An arginine projects from a helix of the OmpA family protein of Flavobacterium soyae, a positive charge between a leucine and a phenylalanine. That protein is our target, and the binder is a 122-residue nanobody whose loops, CDR1, CDR2 and CDR3, cover this helix and its surroundings.

Target sequence: MTDIIKYLKNVKNTSVLVAGHSDNVGNRDLNIALAQKRADFSKNYLIKNGIEASRIVTESKGPDEPIGDNMTSEGKASNRRTVITIK

Starting nanobody: QVQLVESGGGVVQAGGSLRLSCAASGSIDNIDPMAWYRQAPGNVRRLVAAIVVGVGVTNYEDSVRGRFTISRDNAENTVSLQMNSLKPEDTAIYYCNVEKFNPETLRALESWGQGTQVTVSS

Backbone model:
Amino acid sequence: MTDIIKYLKNVKNTSVLVAGHSDNVGNRDLNIALAQKRADFSKNYLIKNGIEASRIVTESKGPDEPIGDNMTSEGKASNRRTVITIK
Amino acid sequence: QVQLVESGGGVVQAGGSLRLSCAASGSIDNIDPMAWYRQAPGNVRRLVAAIVVGVGVTNYEDSVRGRFTISRDNAENTVSLQMNSLKPEDTAIYYCNVEKFNPETLRALESWGQGTQVTVSS
């Protein structure tokens, strides 16, 4: 995260997309809400570190974009994440 | 680190009620969701109920829907499970579970309680 914050402070005409993700445990509505909260936690961290709120867009991907195997504990842990994309 | 302390387990007759409580302490920023799992003898640990705090979105295992209610107590960082119309099949060790999101690593980590026994006798 530190490198992303340094970049955003040096290049002020960019925006950032913060996408929250979940594993597959629980129902879809719960996971969509949880992934949004993870995105919101990440947005609040960026704001605390001096990034303007107007540059930050959050979204929730819920459980729909896994990167790990949801049949393993390690895969689930990998899916419980936030992804930051600079635009 | 998050510390979890469960309470409220015990022995109850079929048809009875129990209320479980779980208090989170320690490094408790960015905790969501809070959940209850259970493990019956010879079975894997399974999700019983979960809640996303603030929004109030809940999830229940089908076998407990309508009988169990997950809620936040008036105490801060406490999750409760009201268990009504208990059946012998509800006999298990019940575990509190939370996830803490780390915005520096962009990952969430789980924490577990030690578990509390619920025994429903016929």

Nothing here is measured: all structures and binding outcomes are computed predictions. Residues are numbered sequentially along each chain, not by an antibody scheme. Each candidate makes its substitutions in the current lead, the best nanobody so far.

Q: Is Asp32Ser a good idea or a bad idea for binding?

A: A bad idea; predicted binding drops. In CDR1, Asp32 rests against target Lys37 and forms a salt bridge with it, whereas serine makes no lasting contact. Nearby contacts shift too, with binder Ile31 replacing Asn30 against target Phe41. The small, neutral serine probably engages this basic stretch of helix less well, and Asp32 stays.

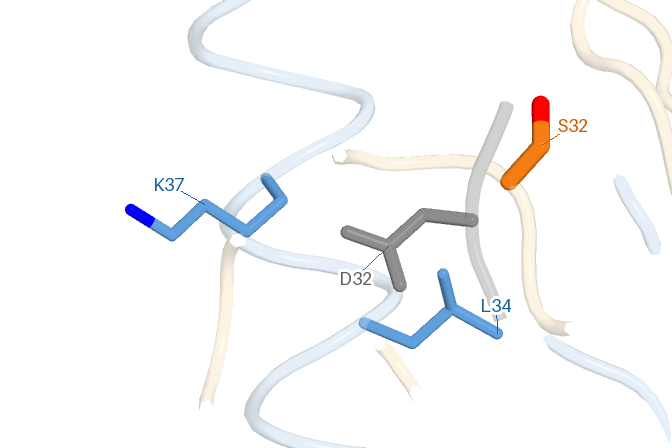
Asp32Ser beside target Leu34 and Lys37, with the old side chain gray, the new one orange and target residues blue. Dashes in these pictures mark polar contacts in a single prediction; only those that persist from model to model count as bonds in the text.

Q: Does Asp29Glu lose or gain affinity relative to the current lead?

A: Neither, by the prediction. This CDR1 position has no persistent target contact with either side chain, so lengthening it while keeping its charge plausibly changes little. The substitution is not kept.

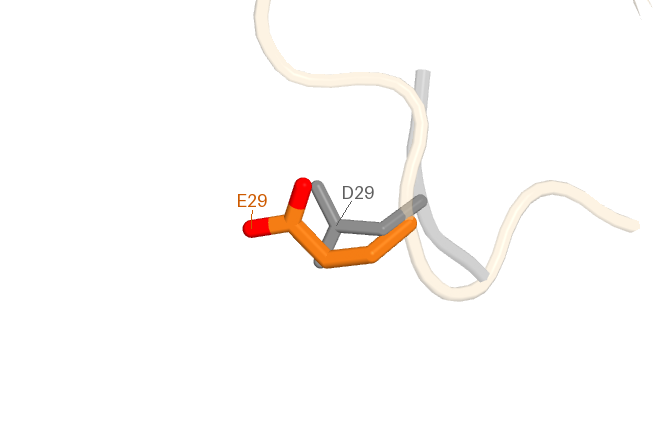
Asp29Glu, with no target residue near enough to be drawn.

Q: Does Asn59Ser/Glu104Phe hurt binding?

A: No, predicted binding is essentially unchanged. In CDR2, Ser59 still lies against target Gly26, Asn27 and Leu30 and bonds to the Asn27 backbone. The hydrogen bond to that residue's side chain goes, but the backbone of binder Thr58 supplies another. In CDR3, Phe104 gives up glutamate's hydrogen bond to target Tyr45 and only grazes the ring. The lost bonds seem dispensable or compensated, and the current lead stands.

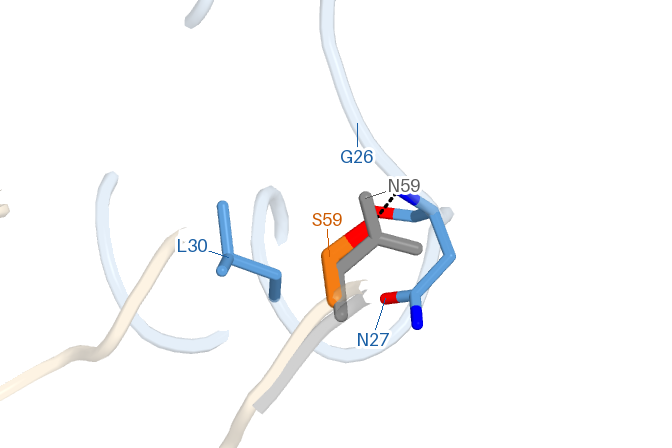
Asn59Ser with target Gly26, Asn27 and Leu30.

Q: Is binding preserved with Leu106Phe?

A: Yes, it is essentially preserved in the model. Leu106 in CDR3 touches target Met1, Thr82 and Ile84. Phenylalanine trades the packing against Thr82 for Ile4 while retaining the backbone hydrogen bond to Thr82. This largely nonpolar patch appears to accept different hydrophobic shapes. The candidate is not adopted.

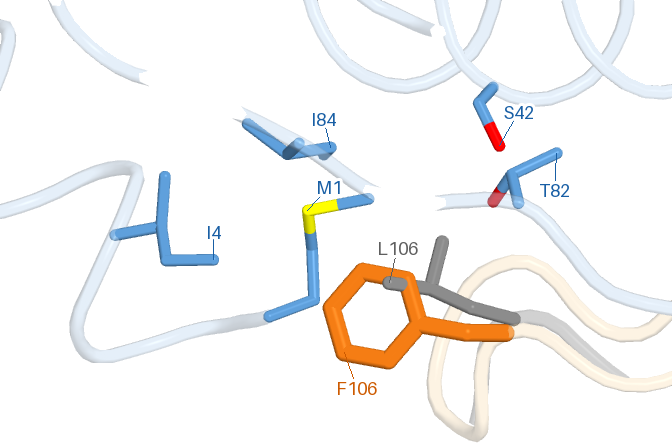
Leu106Phe among target Met1, Ile4, Ser42, Thr82 and Ile84.

Q: Could Asp32Tyr/Thr58Met weaken the interaction?

A: Yes, it is predicted to weaken it greatly. Tyr32 lies against target Leu34 and Lys37 but cannot form aspartate's salt bridge. Met58 settles on target Leu30, which threonine only brushed, while binder Val52 and Val57 lose their hold on that leucine. Either the lost charge or the rearranged CDR2 packing could be responsible, and both substitutions are dropped.

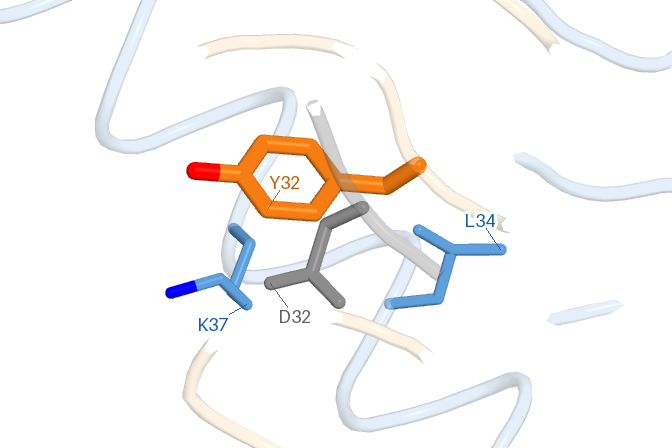
Asp32Tyr with target Leu34 and Lys37.

Q: If Ala108Gly goes into the binder, is the complex more or less stable?

A: Less stable, as computed. Ala108 in CDR3 pairs with target Arg80 through a hydrogen bond between their backbones. Glycine loses that bond and hardly meets the arginine. Its extra flexibility probably lets the loop slip out of position, so alanine stays.

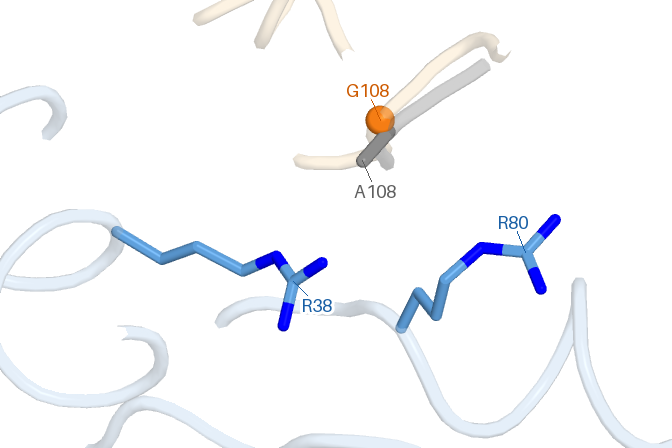
Ala108Gly near target Arg38 and Arg80.

Q: What about Phe101Val/Ala108Trp: good idea or bad idea?

A: Bad idea; modelled binding falls. Phe101 in CDR3 spans target Arg38, Phe41 and Thr82, but valine reaches only Phe41. Trp108 keeps the backbone pairing and adds packing against target Arg38, Arg80 and Arg81, while binder Glu104 lets go of target Tyr45. The added bulk may fail to replace the missing ring, or may itself disturb the loop. Neither substitution is kept.

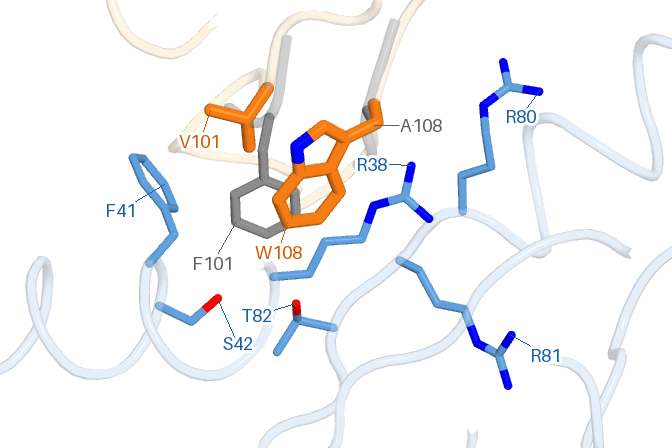
Phe101Val/Ala108Trp with target Arg38, Phe41, Arg80, Arg81 and Thr82.

Q: Can you tell whether Leu106Met/Arg107Leu loses or gains affinity?

A: It gains predicted affinity, and the pair enters the current lead. Met106 retains packing with target Met1 and Ile84 and the backbone bond to Thr82. Leu107 lies against target Arg81 as arginine did, perhaps relieving repulsion between positive charges. Binder Ala108 gains a further hydrogen bond to target Arg80, although binder Glu110 loses its salt bridge there. Neither substitution can be credited alone.

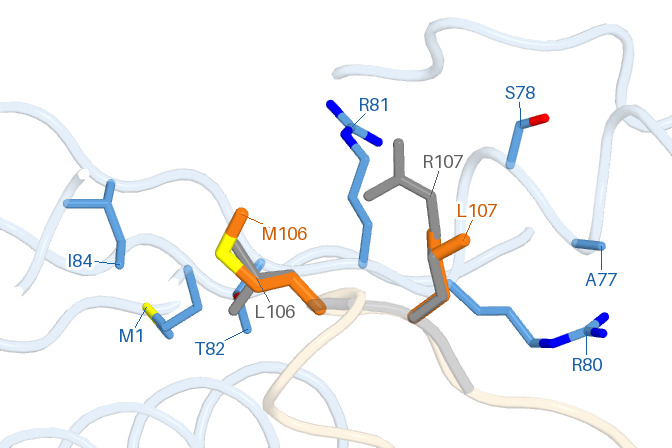
Leu106Met/Arg107Leu with target Met1, Arg80, Arg81, Thr82 and Ile84.

Q: Does Glu99Leu hurt the nanobody's binding?

A: Yes, it hurts predicted binding severely. Glu99 in CDR3 forms a salt bridge with target Arg38, despite sitting near the like charge of target Asp23. With leucine, the nanobody cannot be placed reliably, so its new contacts are unknown. A likely explanation is that Arg38 needs a polar partner here. Glu99 remains.

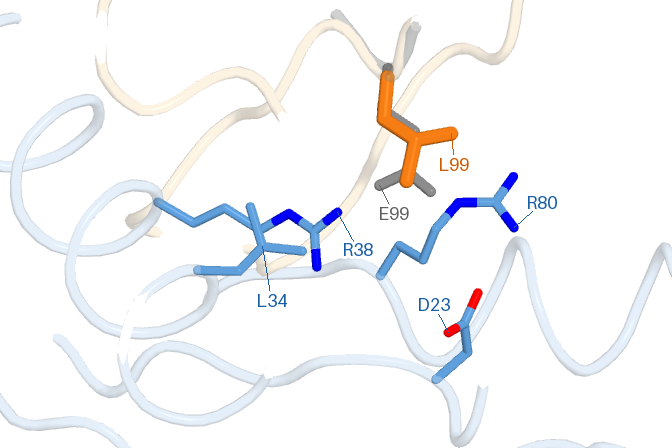
Glu99Leu laid onto the earlier design's pose, near target Asp23, Leu34, Arg38 and Arg80.

Q: Does the Ile51Asn/Glu110Leu candidate preserve binding?

A: No, computed binding is sharply reduced. Ile51 only skims target Leu30, asparagine makes no steady contact, and Leu110 rests on target Arg80 as glutamate did. These direct contacts explain little. Binder Val52 does lose target Ala33 and Leu34, so Ile51 may support the shape of CDR2, though removing a negative charge near Arg80 could also matter. The pair is discarded.

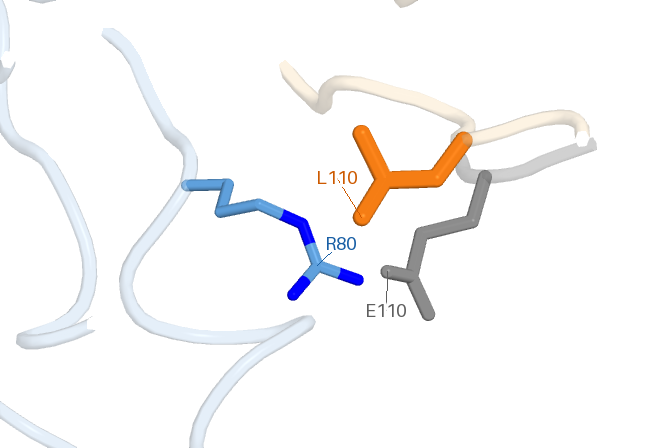
Glu110Leu beside target Arg80.

Q: Could Glu99Gln weaken the interaction with the target?

A: Unlikely; it is expected to stay similar. Glutamine replaces the salt bridge to target Arg38 with a hydrogen bond, touches target Arg80 and removes the like charge near target Asp23. Binder Asp32 also loses its salt bridge to target Lys37. Set beside the leucine result, this suggests that hydrogen bonding matters more than charge at position 99. The current lead keeps glutamate.

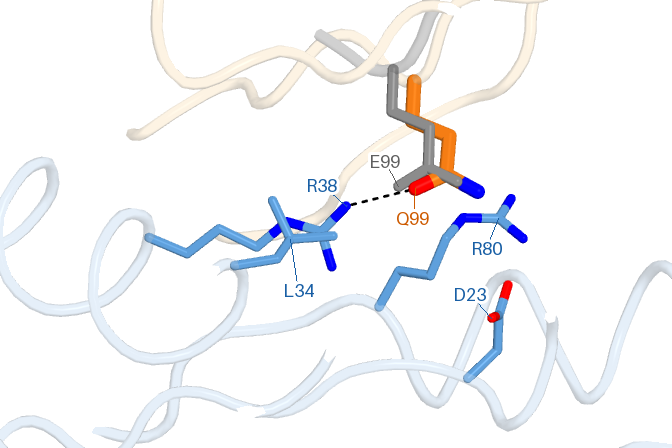
Glu99Gln with target Asp23, Leu34, Arg38 and Arg80.

Q: Would Phe101Trp/Ala108Leu make the complex more or less stable?

A: Far less stable, the prediction says. Trp101 extends its reach to target Arg80 and Arg81 and hydrogen bonds to Ser42. However, Leu108 merely leans on Arg80 without alanine's hydrogen bonds, and binder Met106 loses its backbone bond to target Thr82. The larger side chains together seem to pry CDR3 out of its backbone pairing, and neither is retained.

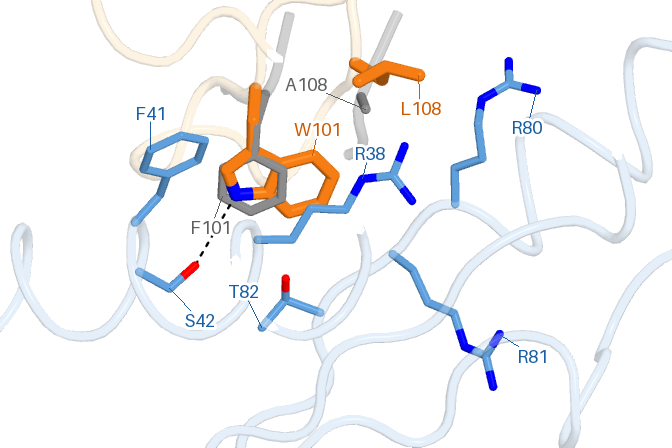
Phe101Trp/Ala108Leu among target Arg38, Phe41, Ser42, Arg80, Arg81 and Thr82.

Q: And Pro33Leu: good idea or bad idea for binding?

A: Good idea; predicted affinity rises greatly, and Leu33 joins the current lead. Proline in CDR1 touches only target Leu34, whereas leucine covers both Leu30 and Leu34, a helical turn apart. Next door, binder Asp32 now nestles against target Leu34, Lys37 and Arg38, giving up its salt bridge to Lys37. Fuller hydrophobic cover probably drives the gain, perhaps helped by freeing the backbone from proline's ring.

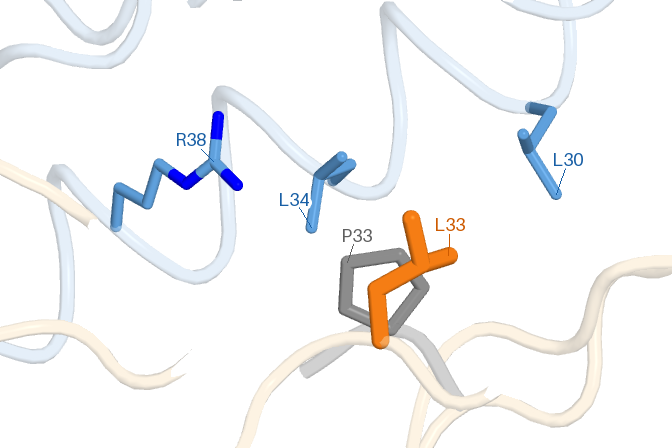
Pro33Leu with target Leu30, Leu34 and Arg38.

Q: Relative to the current lead, does Phe101His/Ala108Trp lose or gain affinity?

A: It loses a great deal of predicted affinity. His101 holds target Phe41 but not Arg38 or Thr82. Trp108 spreads over target Arg38, Arg80, Arg81 and Thr82, this time without the backbone hydrogen bonds to Arg80. Again, a smaller residue at 101 with a bulky one at 108 looks like a poor trade, and the pair is set aside.

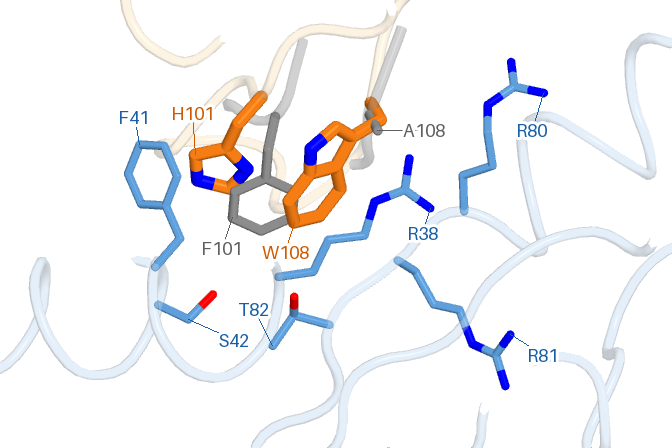
Phe101His/Ala108Trp with target Arg38, Phe41, Arg80, Arg81 and Thr82.

Q: Does Gly54Met/Phe101Tyr harm binding?

A: No, modelled binding is about the same. Position 54 in CDR2 only brushes target Lys37 with either residue. Tyr101 keeps the ring's contacts with target Arg38, Phe41 and Thr82 and adds hydrogen bonds to Ser42 and Thr82. Those bonds may just repay the cost of taking a hydroxyl out of water. The current lead is unchanged.

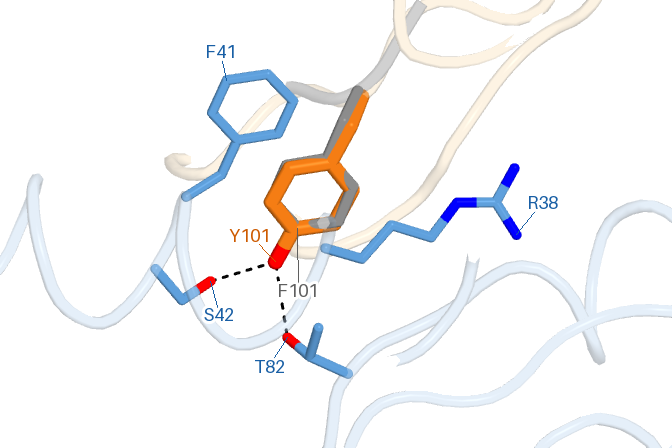
Phe101Tyr with target Arg38, Phe41, Ser42 and Thr82.

Q: Is binding to the target preserved with Asn59Glu/Ala108Pro?

A: No, it is predicted to fall steeply. Glu59 keeps the bond to the backbone of target Asn27 but loses the side-chain bond and the contact with target Leu30. Pro108 has no backbone NH to donate, and the hydrogen bonds to target Arg80 vanish. The glycine result makes proline a plausible cause, though Glu59 may contribute. Both are left behind.

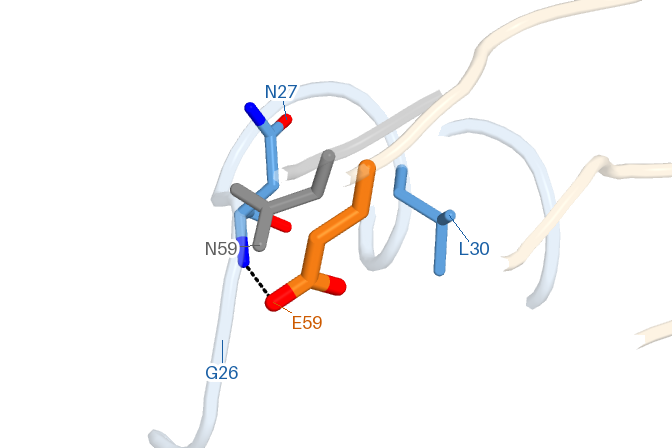
Asn59Glu with target Gly26, Asn27 and Leu30.

Q: Could Asn59Tyr/Phe101Tyr weaken the interaction?

A: Unlikely; computed binding stays similar. Tyr59 covers target Gly26, Asn27 and Leu30 without asparagine's hydrogen bonds, while Tyr101 again bonds to target Ser42 and Thr82. Packing may be enough at position 59, or the gains and losses may cancel. The candidate is not carried forward.

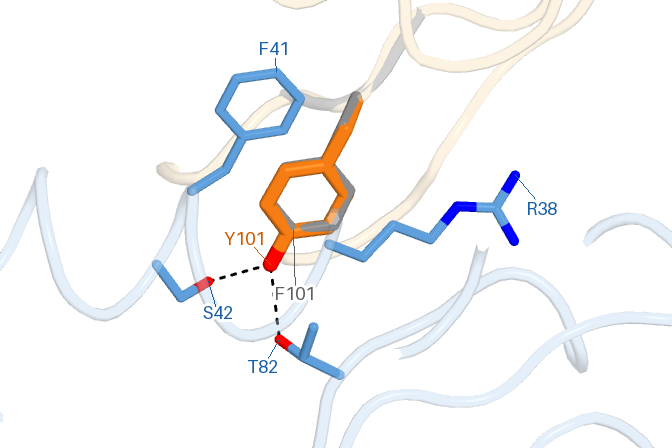
Phe101Tyr in this candidate, beside target Arg38, Phe41, Ser42 and Thr82.

The best design overall carries Pro33Leu/Leu106Met/Arg107Leu. It is predicted to bind far better than the starting nanobody, with a confidently modelled interface.

Final nanobody: QVQLVESGGGVVQAGGSLRLSCAASGSIDNIDLMAWYRQAPGNVRRLVAAIVVGVGVTNYEDSVRGRFTISRDNAENTVSLQMNSLKPEDTAIYYCNVEKFNPETMLALESWGQGTQVTVSS

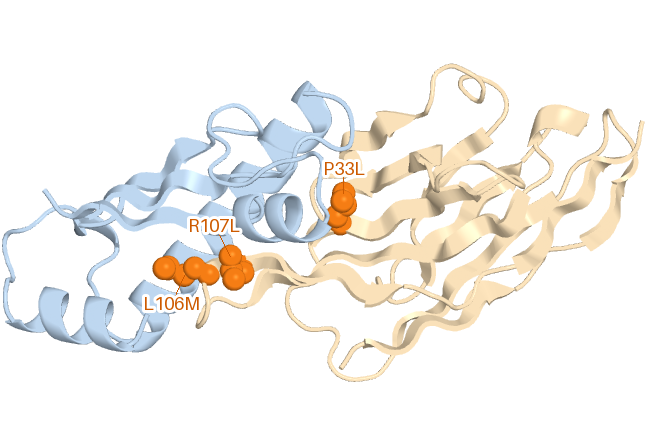
The whole final complex, with the target pale blue, the binder pale orange and the side chains of Pro33Leu/Leu106Met/Arg107Leu as orange spheres.

Against this target, the predictions favor hydrophobic cover for the helix face at Leu30, Ala33 and Leu34, supplied by binder Leu33 with Ala50, Val52 and Val57. Beside target Lys37 and Arg38, they favor aspartate at binder position 32 and a hydrogen-bonding glutamate or glutamine at 99. Phenylalanine or tyrosine suits position 101, bridging target Arg38, Phe41 and Thr82. Binder positions 29, 54 and 104 appear more forgiving, as does 59 with serine or tyrosine.

They also favor a CDR3 whose backbone pairs with target Arg80 and Thr82, with alanine at 108 and the hydrophobic combination of Met106 and Leu107. They disfavor serine at 32, leucine at 99 and glycine at 108. On the evidence of paired substitutions only, they also argue against proline or bulk at 108, smaller side chains at 101, and changes that pull binder Val52 off the target helix.